Antibody Fv variants against CsgE

The target was the curli production assembly/transport component CsgE from Salinibacter.

Target sequence: MRGLVVDETITPQGRTFYTEFYGVWQSPPVDGFYTVEVREKPTPGRAALVRVFVNDDVTFQARLQPRTDIAERALQAARRTYGYVRSGQGILQIY

Starting Fv, numbered sequentially along each chain: VH: QVQLVQSGAEVKKPGSSVKVSCKASGGNFSSAIIHWVRQAPGQGLEWIGRIILIMDITNYNQKFKGRATITADKSTSTAYMELSSLRSEDTAVYYCARGGERSPLILGYWGQGTLVTVSS VL: QIQLTQSPSSLSASVGDRVTITCSASSSVFAIYWYQQKPGKAPKAWIYYTSKLESGVPSRFSGSGSGTDYTLTISSLQPEDFATYYCQQTYPEGVTFGGGTKVEIK

All structures and binding effects described here were predicted by computation, and none was measured in an experiment.

Variant 1. Light Tyr49Lys and light Glu93His were made in the starting design, the first incumbent. Tyr49 had lain against target Thr16 and Glu20, hydrogen bonding to the latter, and Glu93 had touched target Gln26. The modelled interaction got much weaker. No reliable binding pose emerged, so neither new residue could be assigned contacts or a share of the loss.

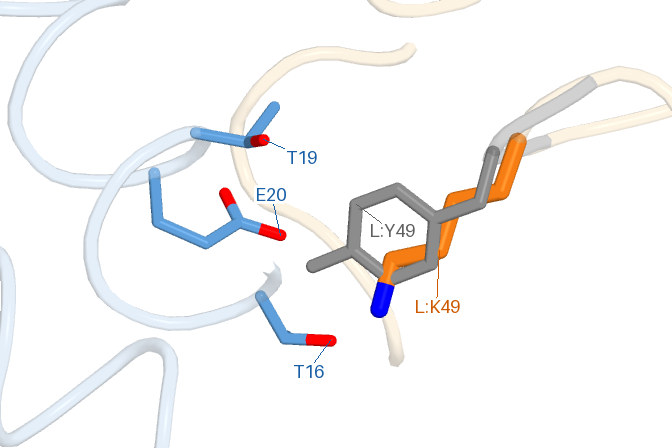
Light Tyr49Lys near target Thr16, Thr19 and Glu20, with the old side chain in gray, the new one in orange and target residues in blue. Each close-up shows one of several predicted models, with close polar atoms joined by dashes; the description keeps to bonds found in a majority of the models.

Variant 2. Light Tyr49Ser, on its own, replaced the ring that met target Thr16 and Glu20. It was predicted to diminish binding sharply, and the Fv could not be placed with confidence. Serine kept a hydroxyl but was probably too short to cover the target helix or reach Glu20.

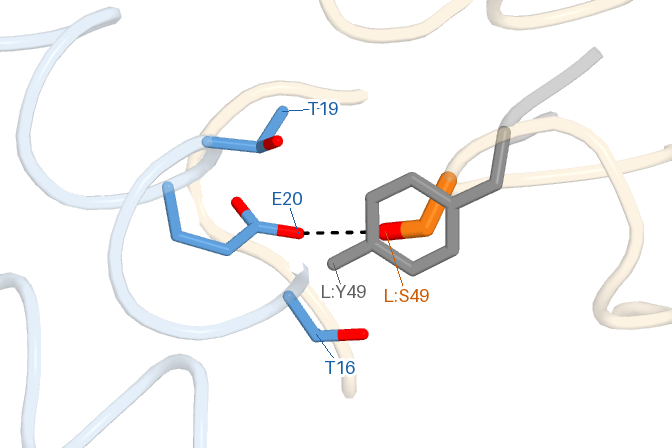
Light Tyr49Ser beside target Thr16, Thr19 and Glu20.

Variant 3. Heavy Arg50Val was paired with light Tyr49Arg. Arg50 had hydrogen bonded to the backbone of target Gly23, while Tyr49 had engaged target Thr16 and Glu20. Predicted binding fell steeply, leaving no dependable pose. Either mutation could have been responsible, but there was again no sign that a positive charge near target Glu20 could stand in for tyrosine.

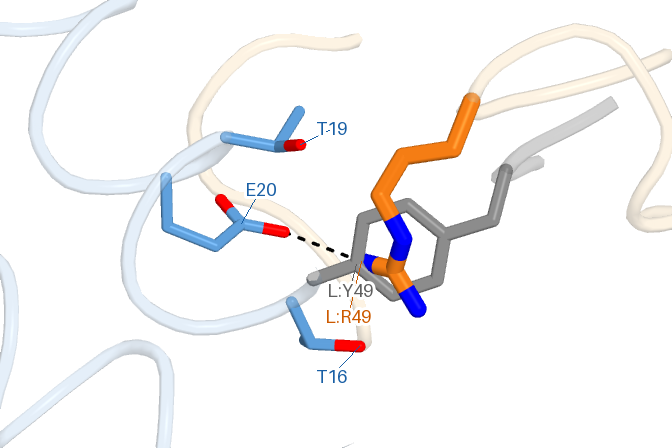
Light Tyr49Arg with target Thr16, Thr19 and Glu20.

Variant 4. Heavy Ile57Leu changed a CDR-H2 residue resting on target Gln26 and Tyr82, and light Phe30Glu changed a CDR-L1 residue resting on target Tyr18 and Thr19. The pair was predicted to boost binding, and this variant became the incumbent. Leu57 kept the same partners. Glu30 lay against target Tyr18 and Tyr22, with its charge near the like charge of target Asp7. These contacts did not explain the gain.

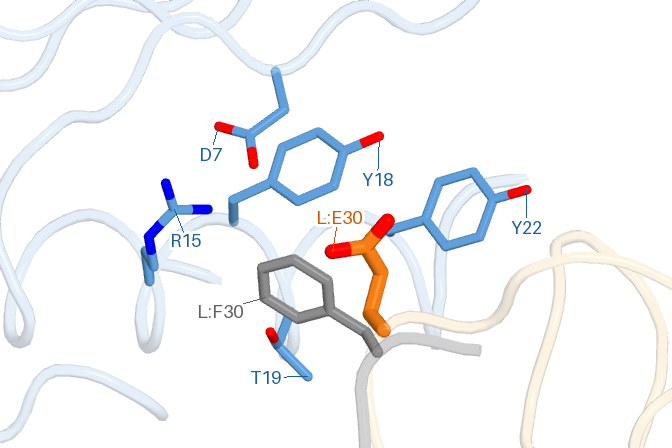
Light Phe30Glu among target Asp7, Arg15, Tyr18, Thr19 and Tyr22.

Variant 5. Heavy Pro104Ala and heavy Leu105Arg altered neighbours in CDR-H3. Pro104 had touched target Ala71 and Leu75, and Leu105 had covered target Thr19, Glu20 and Gly23. The modelled interaction got weaker. Ala104 traded the proline's packing for a backbone hydrogen bond to target Glu20. Arg105 kept the leucine's partners and bonded to the backbone of target Thr19, while light Glu30 drew away from target Asp7 and Tyr18. The long arginine may have shifted the fit, although its effect was not isolated.

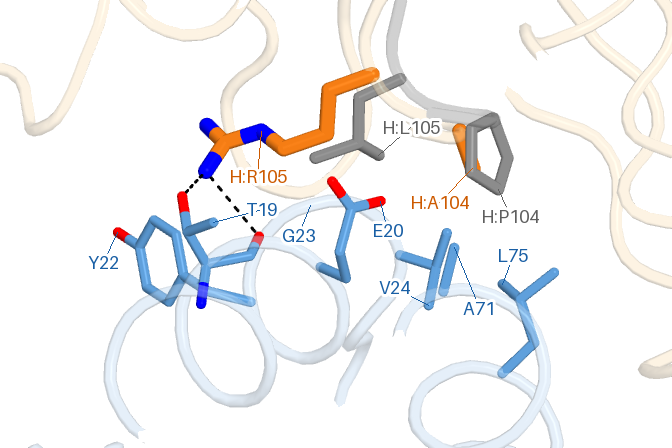
Heavy Leu105Arg and Pro104Ala with target Thr19, Glu20, Tyr22, Gly23, Val24, Ala71 and Leu75.

Variant 6. Light Tyr49Lys was combined with light Glu93Tyr. In the incumbent, Tyr49 met target Thr16 and Glu20, and Glu93 touched target Gln26 and hydrogen bonded to the backbone of target Ser27. The mutations were predicted to diminish binding greatly, and the complex had no trustworthy arrangement. Loss of Tyr49 was the likeliest cause, given the similar result of replacing it alone.

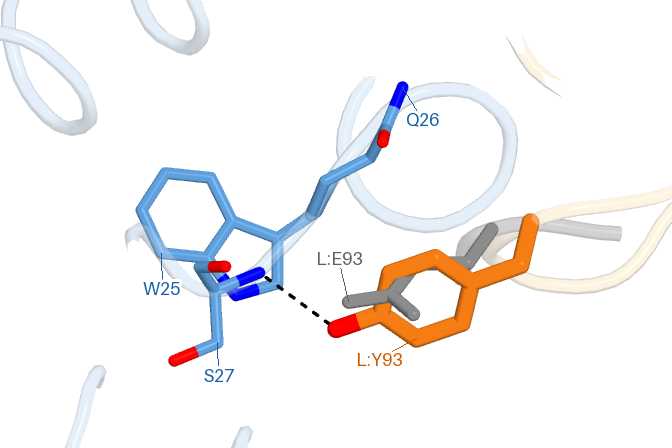
Light Glu93Tyr near target Trp25, Gln26 and Ser27.

Variant 7. Heavy Arg50Asn and heavy Arg102Lys replaced two arginines, the first bonded to the backbone of target Gly23 and the second only grazing target Glu20 and Ala71. The modelled interaction became far weaker, with no convincing pose. Because the mutation at 102 was conservative and peripheral, suspicion fell on Asn50, which probably could not reach the target backbone.

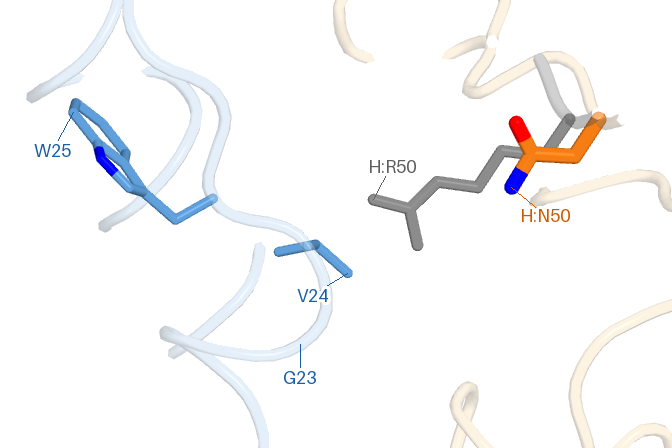
Heavy Arg50Asn with target Gly23, Val24 and Trp25.

Variant 8. Light Pro92Ile replaced a CDR-L3 proline that sat against target Tyr22. Predicted binding diminished. Ile92 made no lasting contact, and the surroundings rearranged. Light Tyr91 settled against target Thr19 and Tyr22, and light Thr90 exchanged packing on target Gly23 for a hydrogen bond to its backbone. Light Glu93 lost target Gln26, and heavy Leu105 lost target Thr19. The spread of changes suggested that proline had held the loop in shape.

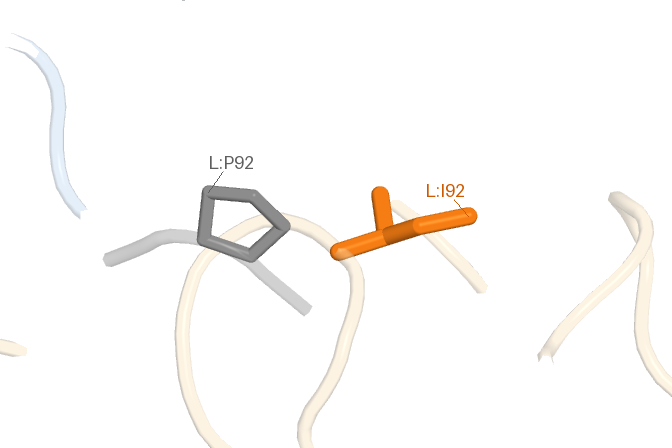
Light Pro92Ile, with the old binder laid onto the new pose and no target residue close enough to be drawn.

Variant 9. Light Glu30Leu was made with light Tyr91Thr. Glu30 had touched target Tyr18 and Tyr22 close to Asp7, whereas Tyr91 had only brushed target Tyr22 and Gly23. The modelled interaction got much stronger, making this the incumbent. Leu30 covered target Tyr18, Thr19 and Tyr22, and Thr91 also met Tyr22. Target Gln26 gained a hydrogen bond from the backbone of light Pro92 and lost its contact with light Glu93. Relief of charge repulsion and a closer fit around the target tyrosines plausibly helped, but the two mutations could not be credited separately.

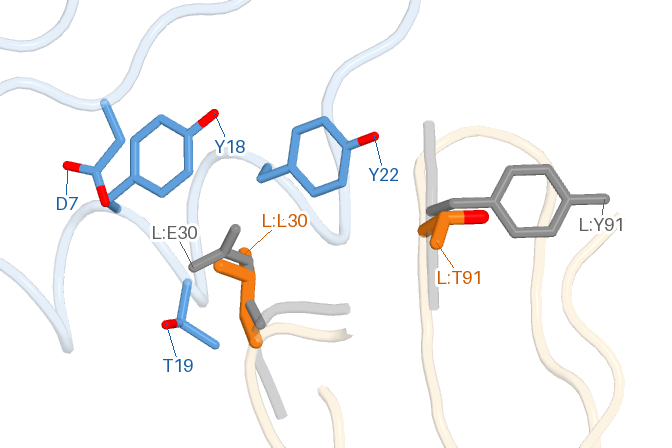
Light Glu30Leu and Tyr91Thr with target Asp7, Tyr18, Thr19 and Tyr22.

Variant 10. Heavy Met55Asp changed the CDR-H2 residue lying across target Ala78, Arg79 and Tyr82. It was predicted to diminish binding severely, and no pose could be trusted. Despite the nearby arginine, this helical patch appeared to favor a flexible nonpolar chain over a short carboxylate, which is costly to remove from water.

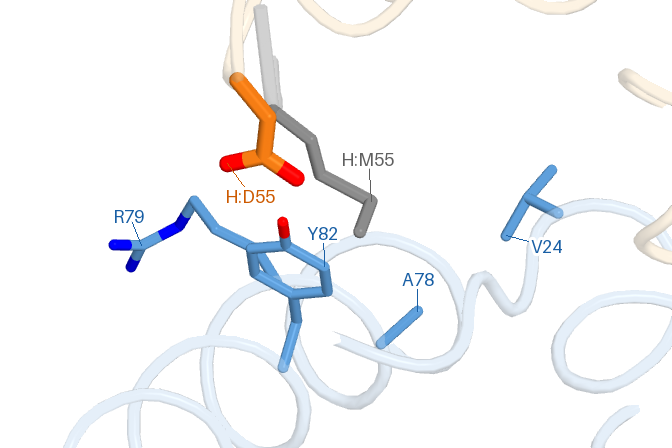
Heavy Met55Asp, with the variant laid onto the earlier design's pose, beside target Val24, Ala78, Arg79 and Tyr82.

Variant 11. Heavy Leu105Tyr put an aromatic ring where leucine had met target Thr19, Glu20 and Gly23. A much weaker modelled interaction followed, without a well-defined pose. The space over target Gly23 was probably too tight for the larger, rigid side chain.

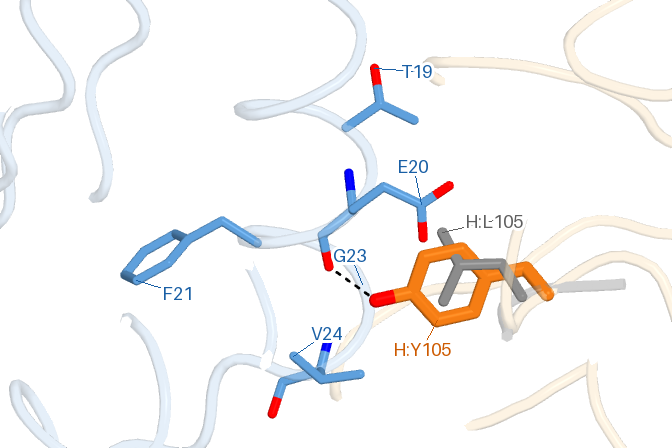
Heavy Leu105Tyr with target Thr19, Glu20, Phe21, Gly23 and Val24.

Variant 12. Heavy Ile54Gln accompanied light Leu30Tyr. Ile54 had leaned on target Arg79, and Leu30 on target Tyr18, Thr19 and Tyr22. Together they were predicted to diminish binding. Gln54 moved to target Leu75. Tyr30 kept target Tyr18 and Thr19, hydrogen bonded to Asp7 and touched Arg15, but left Tyr22. Heavy Asn59 also lost its bond to target Gln26. The new polar contact apparently did not repay these losses.

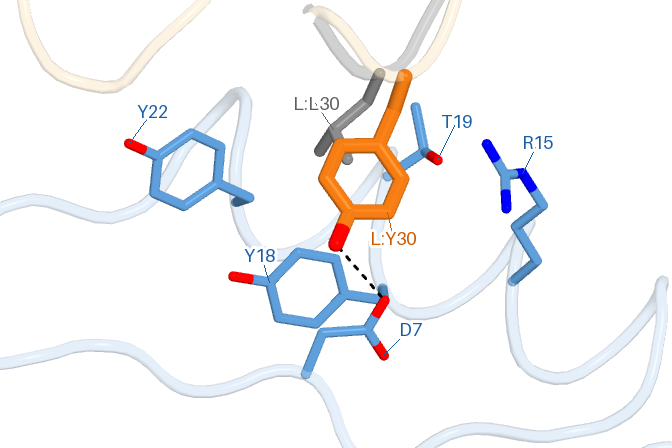
Light Leu30Tyr among target Asp7, Arg15, Tyr18, Thr19 and Tyr22.

Variant 13. Heavy Met55Tyr and light Leu30Ile were tested together. Met55 had spanned target Ala78, Arg79 and Tyr82, and Leu30 had covered target Tyr18, Thr19 and Tyr22. The modelled interaction weakened greatly. Ile30 kept the same partners, but Tyr55 left target Ala78 and Arg79 to lie on Val24, Gln26 and Tyr82, bonding to the Val24 backbone. Heavy Ile33 and Ile54 picked up target Val24 and Leu75, respectively, while heavy Arg50 lost its bond to target Gly23 and heavy Pro104 lost target Ala71. This pattern pointed to the tyrosine as the more disruptive mutation.

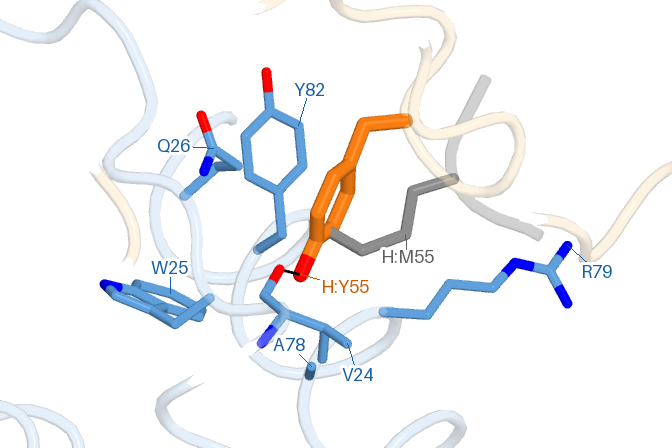
Heavy Met55Tyr with target Val24, Trp25, Gln26, Ala78, Arg79 and Tyr82.

Variant 14. Heavy Pro104Gly removed the ring that touched target Ala71 and Leu75. This single mutation was predicted to boost binding and was carried into the new incumbent. The Gly104 backbone hydrogen bonded to target Glu20, heavy Ile33 reached target Val24, and heavy Ile54 reached target Leu75. The likely benefit was a free backbone NH, which proline lacks. Alanine had formed the same bond in variant 5, where the accompanying arginine may have masked its value.

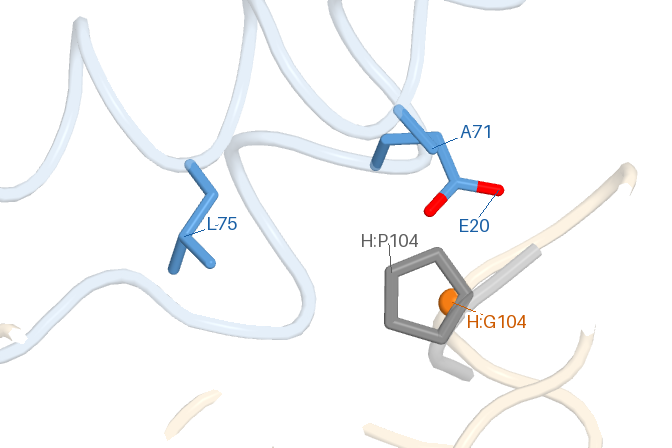
Heavy Pro104Gly beside target Glu20, Ala71 and Leu75.

Variant 15. Heavy Asn59Asp and light Pro92Glu introduced two acids. Asn59 had hydrogen bonded to target Gln26, as had the backbone of Pro92, whose ring lay against target Tyr22 and Trp25. The modelled interaction got weaker. Both bonds survived, and Glu92 kept target Trp25 and formed a salt bridge with target Arg2. However, it left target Tyr22, and heavy Ile52 lost target Gln26. The salt bridge may have been worth less than the proline's packing and rigidity.

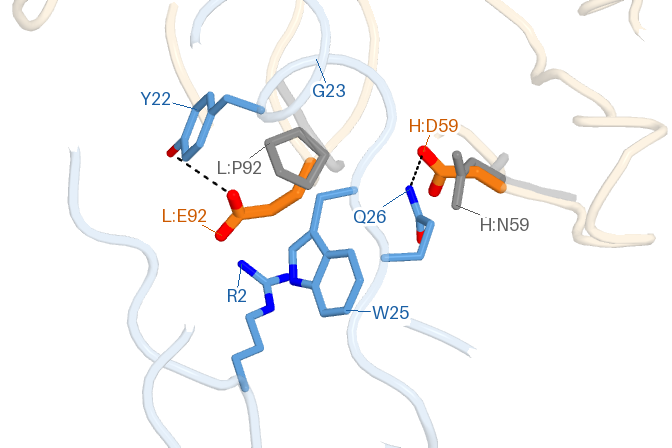
Light Pro92Glu and heavy Asn59Asp with target Arg2, Tyr22, Gly23, Trp25 and Gln26.

Variant 16. Heavy Arg50Lys was joined by light Pro92Asp. Arg50 had bonded to the backbone of target Gly23, and Pro92 had engaged target Tyr22, Trp25 and Gln26. Binding was predicted to diminish. Lys50 preserved the bond, but Asp92 only skimmed the proline's partners. Target Gln26 lost heavy Ile52 and Leu57, and its hydrogen bond with heavy Asn59 gave way to simple contact. Removing the proline again seemed costly, though a contribution from lysine could not be excluded.

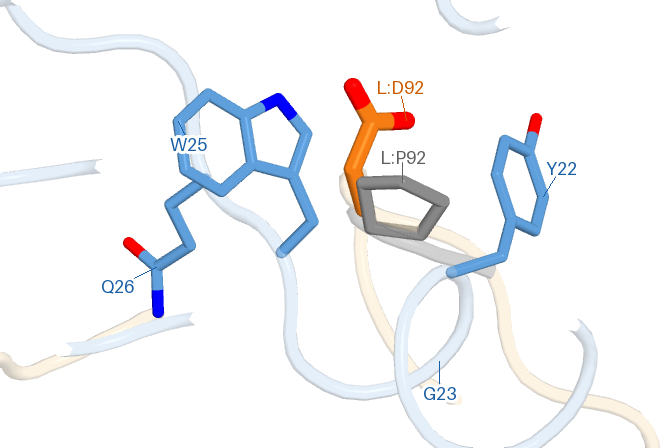
Light Pro92Asp near target Tyr22, Gly23, Trp25 and Gln26.

Variant 17. Heavy Gly104Leu and light Thr91Asp replaced a glycine bonded through its backbone to target Glu20 and a threonine touching target Tyr22. Predicted binding was essentially unchanged, and the incumbent stayed. Leu104 kept the bond and reached target Ala71 and Leu75, whereas Asp91 made little contact and light Pro92 lost target Trp25. Heavy Ile52 moved from target Gln26 to Val24, which heavy Ile33 left. Gains and losses may have cancelled, and position 104 appeared to have room for a side chain.

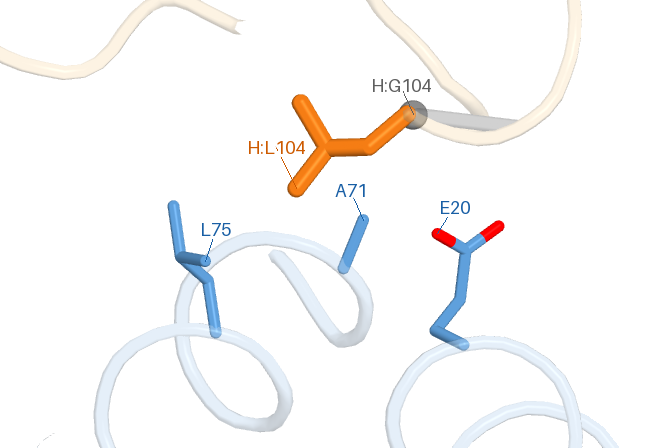
Heavy Gly104Leu with target Glu20, Ala71 and Leu75.

Variant 18. Heavy Leu105Asn was paired with light Glu93Ser. Leu105 had covered target Thr19, Glu20 and Gly23, and Glu93 by then formed a salt bridge with target Arg2. The modelled interaction held about level, so the incumbent was retained. Asn105 hydrogen bonded to the backbone of target Thr19, and Ser93 had no persistent partner. Asparagine, similar in size to leucine, may have replaced packing with that bond, and the salt bridge seemed dispensable.

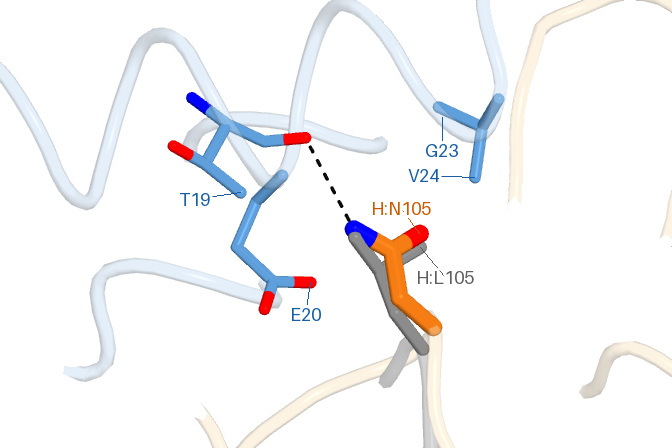
Heavy Leu105Asn beside target Thr19, Glu20, Gly23 and Val24.

Variant 14 was the best design overall, with a confidently modelled interface and much stronger predicted binding than the start. It differed from the starting Fv by heavy Ile57Leu, heavy Pro104Gly, light Phe30Leu and light Tyr91Thr.

Final sequence: VH: QVQLVQSGAEVKKPGSSVKVSCKASGGNFSSAIIHWVRQAPGQGLEWIGRIILIMDLTNYNQKFKGRATITADKSTSTAYMELSSLRSEDTAVYYCARGGERSGLILGYWGQGTLVTVSS VL: QIQLTQSPSSLSASVGDRVTITCSASSSVLAIYWYQQKPGKAPKAWIYYTSKLESGVPSRFSGSGSGTDYTLTISSLQPEDFATYYCQQTTPEGVTFGGGTKVEIK

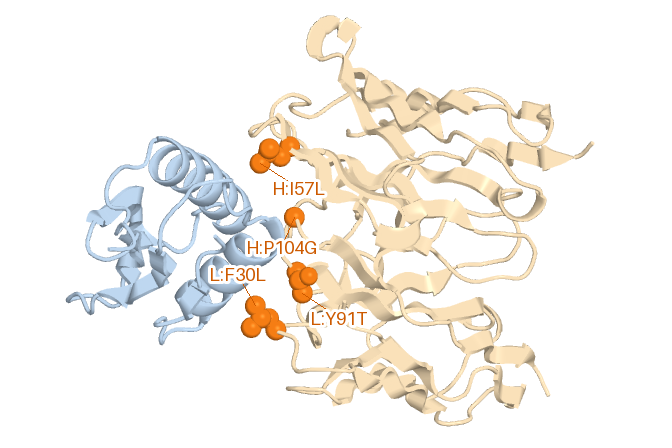
The whole final complex, with the target in pale blue, the binder in pale orange and the side chains that differ from the start as orange spheres.

Along the target helix from Thr16 to Val24, the predictions favored hydrogen bonds to Glu20 from light Tyr49, heavy Ser103 and the backbone of heavy 104, where glycine served and leucine appeared tolerable. They also favored a medium-sized residue at heavy 105 and a long donor, arginine, at heavy 50 to reach the backbone of target Gly23. Around target Tyr18, Tyr22 and Trp25, the preferred combination was light Leu30 and Thr91 with the rigid light Pro92. The target helix bearing Leu75, Ala78, Arg79 and Tyr82 was best matched by nonpolar, non-aromatic side chains at heavy 54, 55 and 57, particularly Met55, with heavy Asn59 bonding to target Gln26 nearby.

The clearest things to avoid, from single mutations, were loss of the ring at light 49, an acid at heavy 55, a bulky ring at heavy 105 and loss of the proline at light 92. Paired mutations also cautioned against tyrosine at heavy 55 and against replacing heavy Arg50. Overall, the predictions favored a close fit over extra salt bridges or hydrogen bonds that disturbed the surrounding contacts.